# Mutations in a nanobody designed against an Echinicola DUF4168 protein

The target was the DUF4168 domain-containing protein from Echinicola.

Target sequence: MINLNEMKKVSLFTAMMLLLGFGLHAQQIAPQAPQNAAKASDFTDEEYDKFVNINAELIPVQQEVQGKMMDAIKAEGLDVQRFQELMQAQQTGKLTDASDDPEEIGKFNKAGQKVMEIQKEVQTKAQGLIKENELSVQKFQQMSMAYNQSQEVRAKVDTLISEKMEQQ

Starting nanobody, numbered sequentially along its chain: QWQLVESGGGLVQAGGSLRLSCTASGFTFSDYYMGWYRQTAGNEREWVALITTGGRKIYADSVKGRFTISRDNAKNTVYLQMNSLKPEDTAVYYCTASEGLIPWLSVLYWGQGTPVTVSS

Predicted starting complex, target first:
């Protein structure tokens, strides 16, 4: 499982994505990120092409389900920004520091269960795309962590995604 | 503390225009991709527009030609100019900021939202 304390502030989707599946081998990924910031040269052009293909297809899917997640949060009577604050606090073991209201914590837990259910739909799609593009799950997770923690890798990937969008 | 504050929403007649603004603080604005998304009742399509750190603009098909995203890094502000508004544009519009194009793999901030109602 990826060590979320070593990641920058993450979105709701990043936390749920990493916790639900792509972080199953986080012990091998997390220690490398803080000690050896990934460089763009750590991955091959072929690996970049595959990683970019997978994520370019996932971006619109994730954008569509974000609304479903926001609906689920609001349906439990919780502000979306407040939910994000509580999620970040929970990830660092500080949920009770962030809220002393049992009713708010109950709303957070119930909304969280619904959000996690919605996130599994995206995870299933991602697994299919990884297989389809012939990138190992282990390499996909390694490149995902590198993208999150290395500006150099992030810039390389974003350039390639932008170039792919221009060809359309 | 980071903050994203949307403004400019309201009630408008179909065919009209609105300009949304989102002012950011608590992070280096010029390092972030800025975007807008919207939430309509029962609608699964949420993304509207994105502007990169380099000024490249990307739009959802449903708003191309009618909406324009822009940014002013000196004012830490992103704008969404919405022209030729239709009743189906009725939504709560949210501002976002992220460190990269893949939002689930990078830091993503979002605002509280500003409601827009387009009457027929």
């Amino acid at each position: 499982m990826i060590n979320l304390n070593e990641m920058k502030k993450v979105s709701l989707f990043t936390a749920m994505m990493l916790l639900l599946g792509f972080g199953l081998h986080a012990q091998q990924i997390a220690p490398q990120a803080p000690q050896n910031a990934a460089k763009a040269s750590d991955f091959t052009d072929e690996e970049y092409d595959k990683f970019v293909n997978i994520n370019a297809e996932l971006i619109p899917v994730q954008q569509e389900v974000q609304g479903k997640m926001m609906d689920a949060i609001k349906a439990e009577g919780l502000d979306v920004q407040r939910f994000q604050e509580l999620m970040q606090a929970q990830q660092t073991g500080k949920l009770t520091d962030a809220s002393d209201d049992p009713e708010e914590i109950g709303k957070f837990n119930k909304a969280g269960q619904k959000v996690m259910e919605i996130q599994k739909e995206v995870q299933t799609k991602a697994q299919g795309l990884i297989k389809e593009n012939e990138l190992s799950v282990q390499k996909f997770q390694q490149m995902s962590m590198a993208y999150n923690q290395s500006q150099e890798v992030r810039a390389k990937v974003d350039t390639l995604i932008s170039e792919k969008m221009e060809q359309q | 503390q980071w903050q994203l504050v949307e403004s400019g929403g309201g009630l408008v007649q179909a065919g009209g225009s609105l300009r949304l603004s989102c002012t950011a603080s608590g992070f280096t604005f010029s390092d972030y991709y800025m975007g807008w998304y919207r939430q309509t009742a029962g609608n699964e399509r949420e993304w509207v527009a994105l502007i990169t750190t380099g000024g490249r603009k990307i739009y959802a098909d449903s708003v191309k030609g009618r909406f324009t995203i822009s940014r002013d890094n000196a004012k830490n502000t992103v704008y969404l100019q919405m022209n030729s508004l239709k009743p189906e544009d009725t939504a709560v519009y949210y501002c976002t900021a992220s460190e990269g194009l893949i939002p689930w793999l990078s830091v993503l901030y979002w605002g509280q939202g500003t409601p827009v109602t387009v009457s027929s």

All structures and effects on binding described here came from computational prediction, not from laboratory measurement.

## Trial 1: tyrosine in place of Thr28, isoleucine in place of Leu101

The starting binder could not be placed reliably on the target, so Thr28 in its CDR1 loop and Leu101 in CDR3 had no assignable contacts. The variant ranked far better, and both mutations were carried forward. Ile101 lay against target Asp158 and Ser162, its backbone hydrogen-bonding to Tyr147 and Asp158, while Tyr28 made no consistent contact. Isoleucine branches close to the backbone and may have steadied the loop, although neither mutation was tested alone.

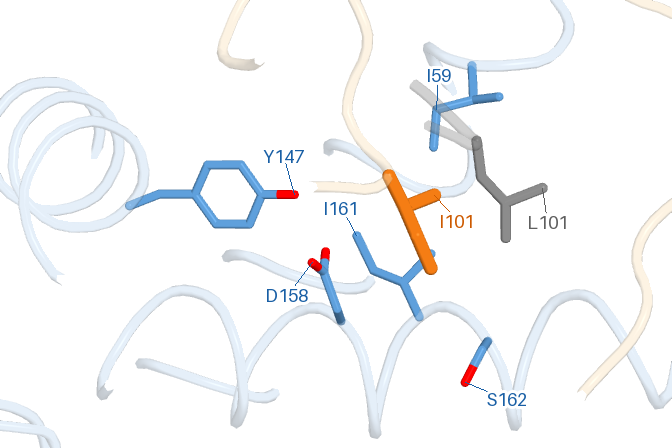
Isoleucine (orange) in place of Leu101 (gray), with target Tyr147, Asp158 and Ser162 (blue). Each close-up shows one of several predicted models, with close polar atoms joined by dashes; the discussion ignores those that don't recur across predictions.

## Trial 2: histidine in place of Tyr33, leucine in place of Ile58

Tyr33 in CDR1 hydrogen-bonded to target Asp158, and Ile58 in CDR2 rested on target Ser162 and Met165. The pair scored far below the best design so far and was dropped. No dependable binding arrangement emerged, leaving the cause unclear.

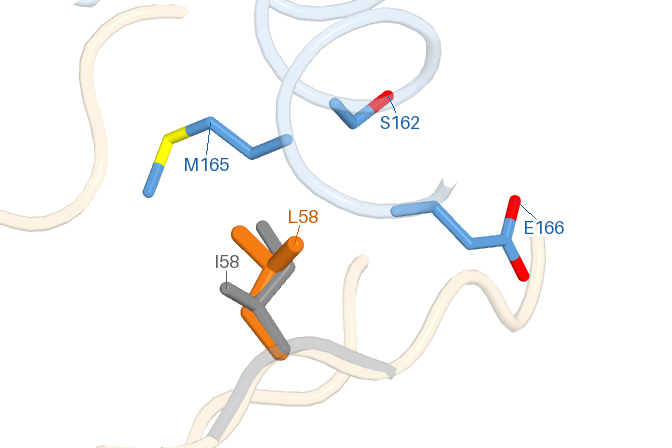
Leucine in place of Ile58, overlaid on the earlier pose beside target Ser162, Met165 and Glu166.

## Trial 3: leucine in place of Pro103, asparagine in place of Ser106, histidine in place of Tyr109

Within CDR3, Pro103 contacted target Gln62, Ser106 grazed target Tyr147, and Tyr109 met target Ile2 and Met7. This variant was predicted to bind far worse and was discarded. Its placement became uncertain. Losing proline's rigid ring may have loosened the loop, but the other mutations could also have been responsible.

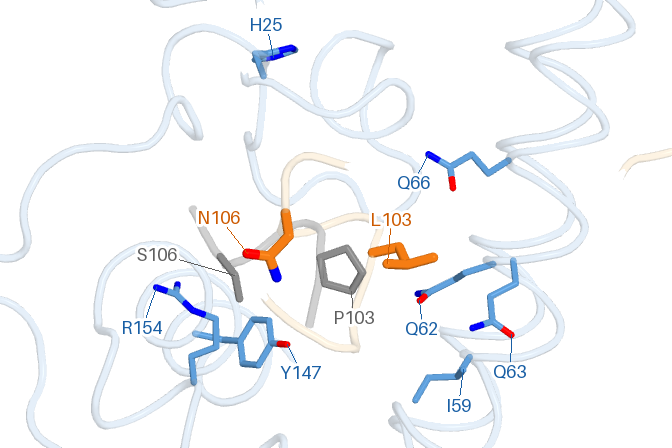
Leucine in place of Pro103 and asparagine in place of Ser106, with target Gln62 and Tyr147.

## Trial 4: aspartate in place of Gly54, leucine in place of Ile58

In CDR2, Gly54 had no regular partner, whereas Ile58 touched target Ser162 and Met165. The design ranked worse and was not kept. Asp54 found no partner either, and Leu58 instead met target Glu166. The binder shifted, separating its Trp2, Glu44 and Trp47 from target Ile2, Met70 and Gln63, respectively, which may explain the decline.

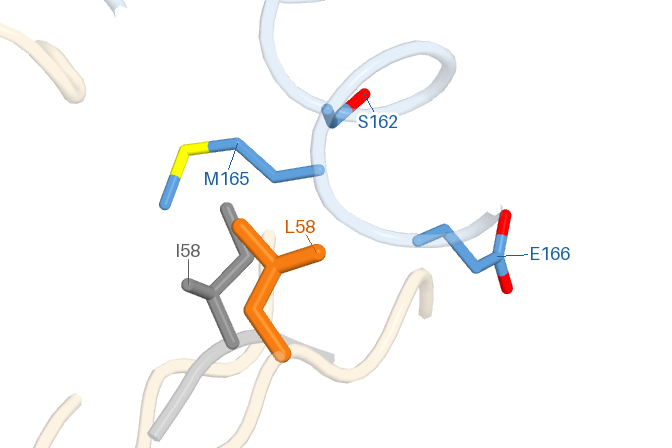
Leucine in place of Ile58, with target Ser162, Met165 and Glu166.

## Trial 5: glutamine in place of Thr52, lysine in place of Arg56

Thr52 in CDR2 brushed target Ser162, while Arg56 lay against that serine and formed salt bridges with target Glu163 and Glu166. The mutations underperformed badly in silico and were abandoned. Gln52 gained a hydrogen bond to Ser162, but Lys56 bridged only Glu166, and binder Trp2, Glu44 and Trp47 again lost contacts. Arginine's broad charged group probably spanned the two glutamates more readily than lysine's single amine.

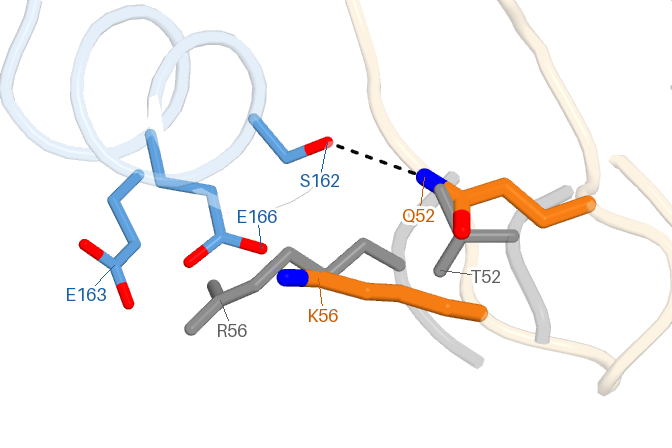
Lysine in place of Arg56 and glutamine in place of Thr52, with target Ser162, Glu163 and Glu166.

## Trial 6: histidine in place of Tyr33

Binder Tyr33 both leaned on target Asp158 and hydrogen-bonded to it. With this mutation alone, the design was expected to be a far weaker binder, so tyrosine stayed. The complex could not be modelled with confidence; the shorter histidine apparently could not stand in for tyrosine in this sequence.

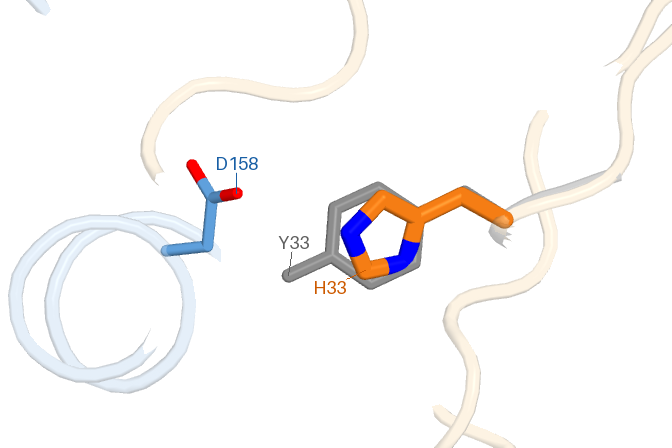
Histidine in place of Tyr33, overlaid on the earlier pose beside target Asp158.

## Trial 7: histidine in place of Tyr33, leucine in place of Ile58, threonine in place of Val107

Binder Tyr33 engaged target Asp158, Ile58 met target Ser162 and Met165, and Val107 in CDR3 skimmed target Met7. The combination ranked better and became the best design so far. His33 preserved the hydrogen bond to Asp158, Leu58 lay against target Met165 and Glu166, and Thr107 had no lasting contact. Binder Trp2 and Tyr109 left target Ile2, and Trp47 lost its backbone bond to target Gln63.

Only Thr107 distinguished this design from that of trial 2, so it made the difference in this setting. The contacts did not explain why, though a polar side chain may have suited an exposed position.

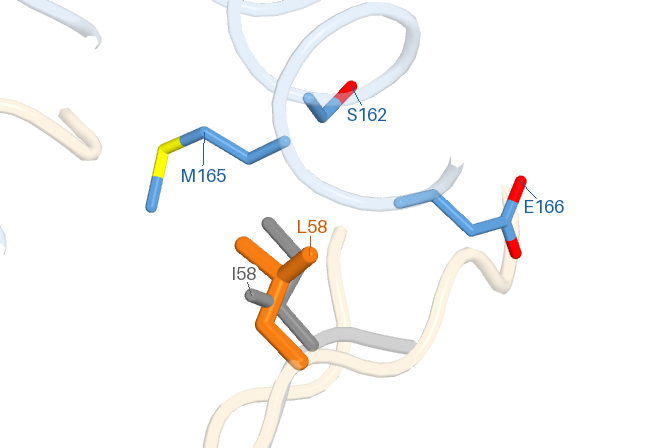
Leucine in place of Ile58, near target Ser162, Met165 and Glu166.

## Trial 8: asparagine in place of Lys57, threonine in place of Leu58, glutamine in place of Leu105

In CDR2, Lys57 grazed target Glu166 and Leu58 contacted target Met165 and Glu166. Leu105 in CDR3 rested on target Ser144 and Tyr147, with a backbone hydrogen bond to Asn148. The variant ranked far worse and was set aside. Gln105 retained those contacts and added a hydrogen bond to Ser144, but Asn57 and Thr58 were disengaged and the binder moved. The extra bond seemingly could not offset the lost CDR2 packing.

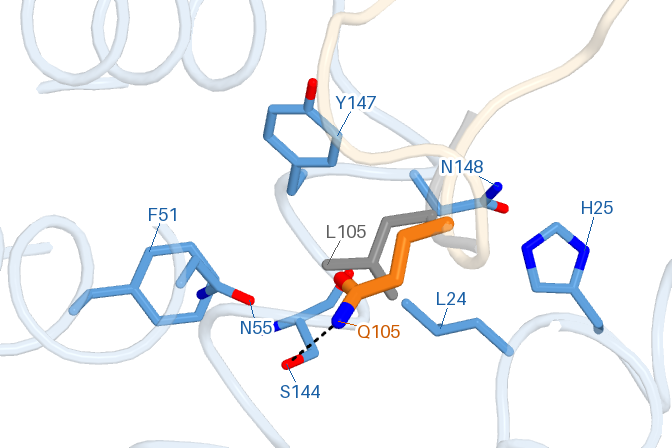
Glutamine in place of Leu105, with target Ser144, Tyr147 and Asn148.

## Trial 9: lysine in place of His33, glutamine in place of Arg56

Both binder residues faced acidic groups: His33 bonded to target Asp158, and Arg56 to target Glu163 and Glu166. Predicted binding was far worse, and neither mutation was retained. No trustworthy pose remained. Neutral glutamine cannot form salt bridges, a plausible cost that could not be separated from the effect of Lys33.

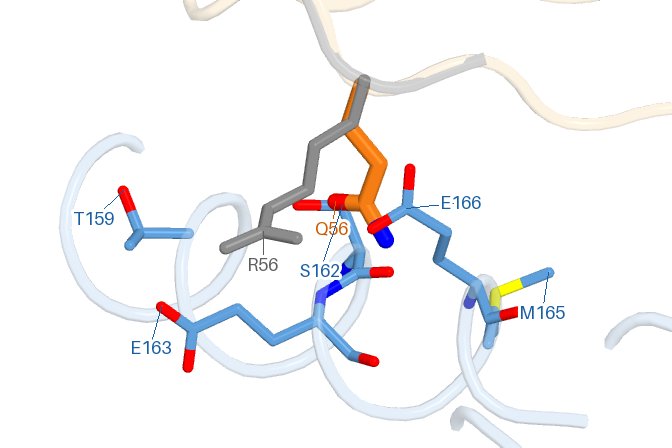
Glutamine in place of Arg56, overlaid on the earlier pose beside target Glu163 and Glu166.

## Trial 10: phenylalanine in place of Ile102, valine in place of Ser106

Ile102 in CDR3 sat among target Asn55, Tyr147 and Ile161, its backbone bonded to Tyr147. Binder Ser106 lightly touched target Gln27, Tyr147 and Asn148. Scoring far below the best design so far, this pair was dropped. Its docking was unresolved, perhaps because the aromatic ring crowded the space that isoleucine had filled.

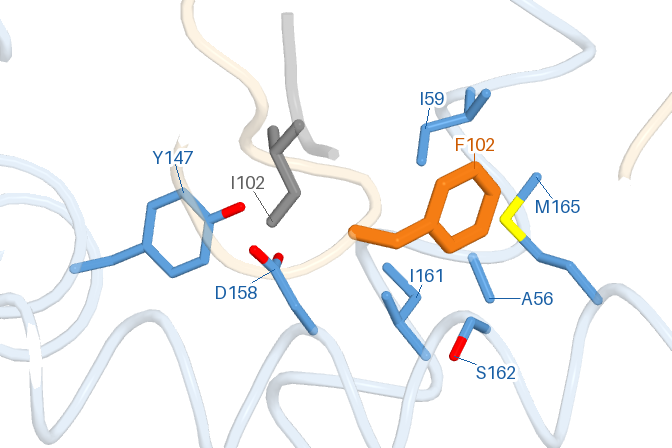
Phenylalanine in place of Ile102, overlaid on the earlier pose beside target Ile59, Tyr147 and Ile161.

## Trial 11: threonine in place of Tyr28, tyrosine in place of His33, threonine in place of Ser106

Binder Tyr28 had no stable partner, His33 bonded to target Asp158, and Ser106 sat at the edge of target Gln27, Tyr147 and Asn148. The variant underperformed greatly in silico and was rejected. Thr28 remained unengaged, Tyr33 kept the bond, and Thr106 pressed against Tyr147. The binder shifted, gaining framework contacts with target Gln63, Met70 and Met165 but losing one with Leu12 and a hydrogen bond to Gln66. That exchange may have been unfavorable, though no single mutation could be blamed.

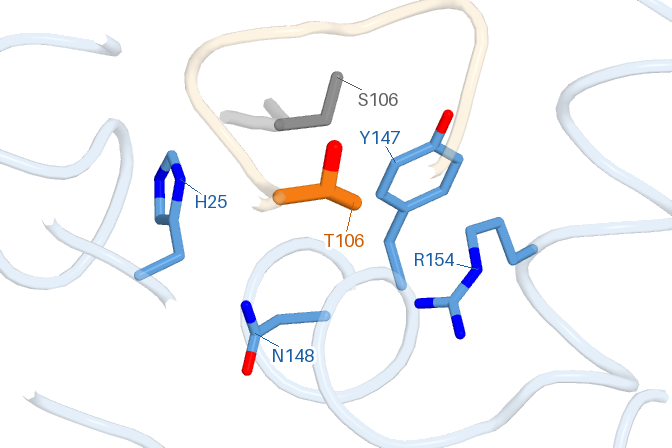
Threonine in place of Ser106, with the old binder overlaid on the new pose near target Tyr147 and Asn148.

## Trial 12: leucine in place of Ile102, proline in place of Ser106

In CDR3, Ile102 contacted target Asn55, Tyr147 and Ile161, while Ser106 made only glancing contacts. The design was expected to be a much weaker binder and went no further. It lacked a reliable pose, possibly because proline restricted the backbone and distorted the loop.

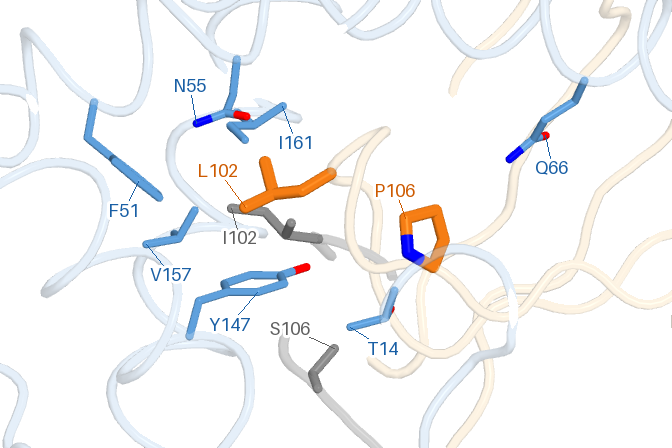
Leucine in place of Ile102 and proline in place of Ser106, with target Asn55, Tyr147 and Ile161.

## Trial 13: histidine in place of Leu58, serine in place of Gly100

Binder Leu58 lay against target Met165 and Glu166, and Gly100 in CDR3 just reached target Tyr147, Arg154 and Asp158. The pair ranked far worse and was discarded. No convincing complex was found. Histidine may have matched the nonpolar methionine poorly, or the loop may have needed glycine's small size and flexibility.

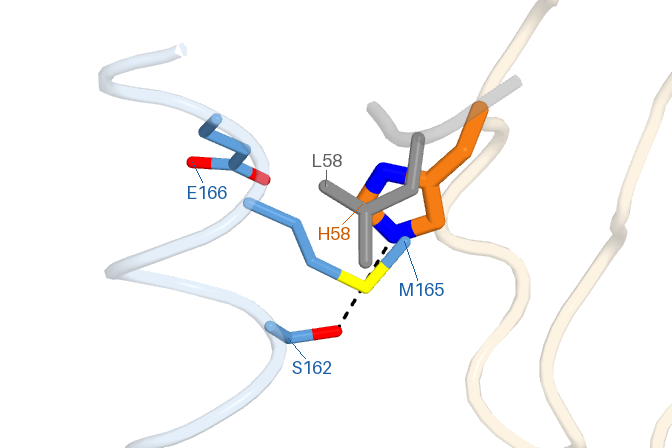
Histidine in place of Leu58, with target Ser162, Met165 and Glu166.

## Trial 14: tyrosine in place of His33, isoleucine in place of Leu58, leucine in place of Ile101

Binder His33 engaged target Asp158, Leu58 met target Met165 and Glu166, and Ile101 nestled against target Asp158, Ile161 and Ser162. These reversions were predicted to bind far worse and were not adopted. As at the start, the pose was uncertain. Since Tyr33 and Ile58 had been compatible with Ile101 in trial 1, leucine at 101 was a likely contributor, although Thr107 was now present too.

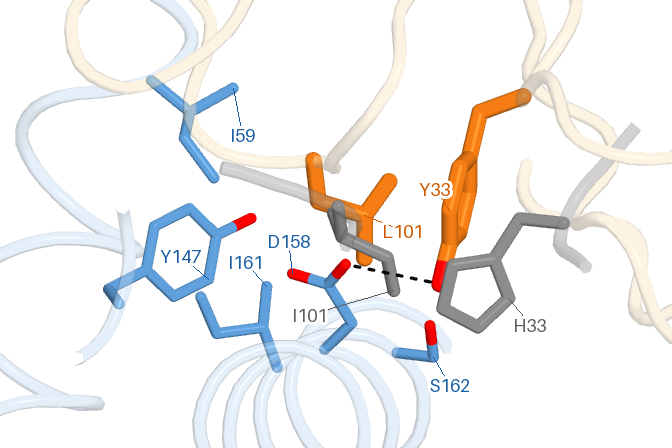
Leucine in place of Ile101 and tyrosine in place of His33, with target Asp158, Ile161 and Ser162.

## Trial 15: leucine in place of Ile102, glutamate in place of Tyr109

In CDR3, Ile102 touched target Asn55, Tyr147 and Ile161, whereas Tyr109 no longer had a regular partner. The variant scored below the best design so far and was dropped. Leu102 kept those contacts and added target Ile59, binder Trp104 gained a hydrogen bond to Asn55, and Glu109 stayed unengaged. The contacts did not account for the decline, but the surviving interface suggested that leucine alone had not caused the disruption in trial 12.

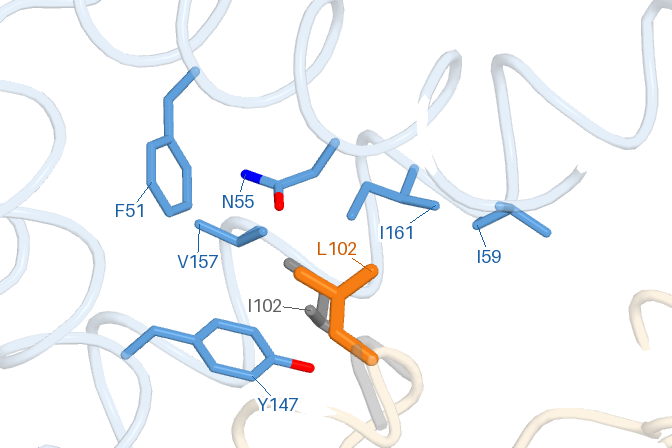
Leucine in place of Ile102, with target Asn55, Ile59, Tyr147 and Ile161.

## Trial 16: glutamate in place of Gly100, phenylalanine in place of Ile102, methionine in place of Leu108

Along CDR3, Gly100 skimmed target Tyr147, Arg154 and Asp158, Ile102 sat among target Asn55, Tyr147 and Ile161, and Leu108 brushed target Lys8. The design ranked far worse and was not kept. Like the earlier Phe102 variant, it could not be positioned confidently. Crowding by the ring and repulsion between binder Glu100 and target Asp158 were both plausible causes.

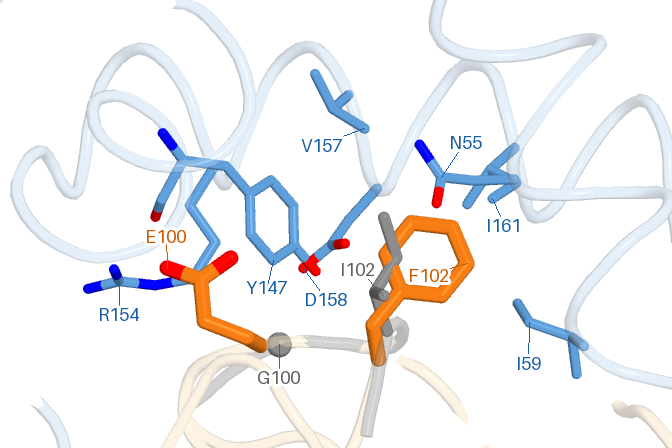
Phenylalanine in place of Ile102 and glutamate in place of Gly100, overlaid on the earlier pose beside target Tyr147, Arg154 and Asp158.

## Trial 17: isoleucine in place of Leu108

Leu108 in CDR3 made only marginal contact with target Lys8. The mutation outperformed the best design so far in silico and was kept. Ile108 had no persistent target contact, so the benefit may have come indirectly, through the shape of the loop.

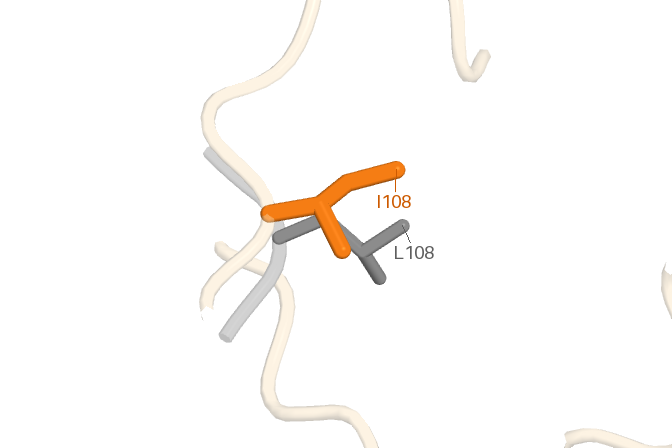
Isoleucine in place of Leu108, with no target residue near enough to draw.

## The final design and what the predictions favored

Trial 17 gave the overall best design, which ranked far better than the start and had a confidently predicted interface. It carried the new residues Tyr28, His33, Leu58, Ile101, Thr107 and Ile108.

Final sequence: QWQLVESGGGLVQAGGSLRLSCTASGFYFSDYHMGWYRQTAGNEREWVALITTGGRKLYADSVKGRFTISRDNAKNTVYLQMNSLKPEDTAVYYCTASEGIIPWLSTIYWGQGTPVTVSS

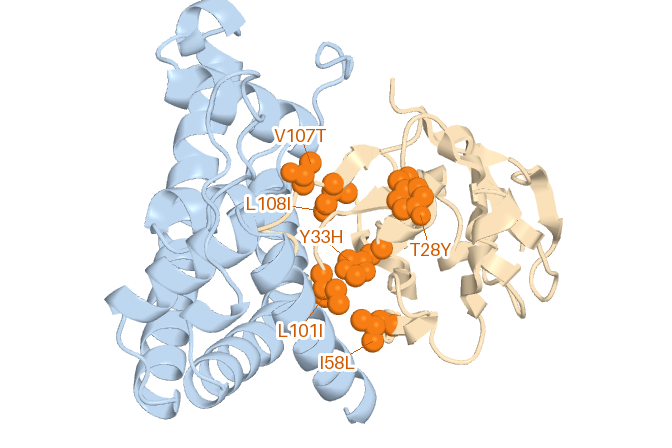
The final complex, with the target pale blue, the binder pale orange and side chains differing from the start as orange spheres.

The predictions favored a hydrophobic CDR3 whose backbone supplied hydrogen bonds to target Tyr147, Asn148, Arg154 and Asp158. The preferred binder had isoleucines at 101 and 102 around target Ile161, Pro103 against target Gln62, and Leu105 against target Tyr147. Its Trp104, never mutated, covered a largely nonpolar target patch including Phe13, Met17, Leu58 and Ile59. Framework residues Gly42 to Arg45, also untested, added hydrogen bonds to partners including target Gln66, Lys74 and Gln84.

Along the target's acidic helix, the models favored a hydrogen-bonding ring at binder position 33 for Asp158, arginine at 56 for the glutamates, and an aliphatic side chain at 58 for Met165. His33 and Leu58 were favored only alongside Thr107, which, like Ile108, helped without steadily touching the target. Although the evidence came from combined mutations, the predictions argued against enlarging Gly100, placing phenylalanine at 102, introducing polar residues at 58, or replacing Arg56, Pro103 or Ser106.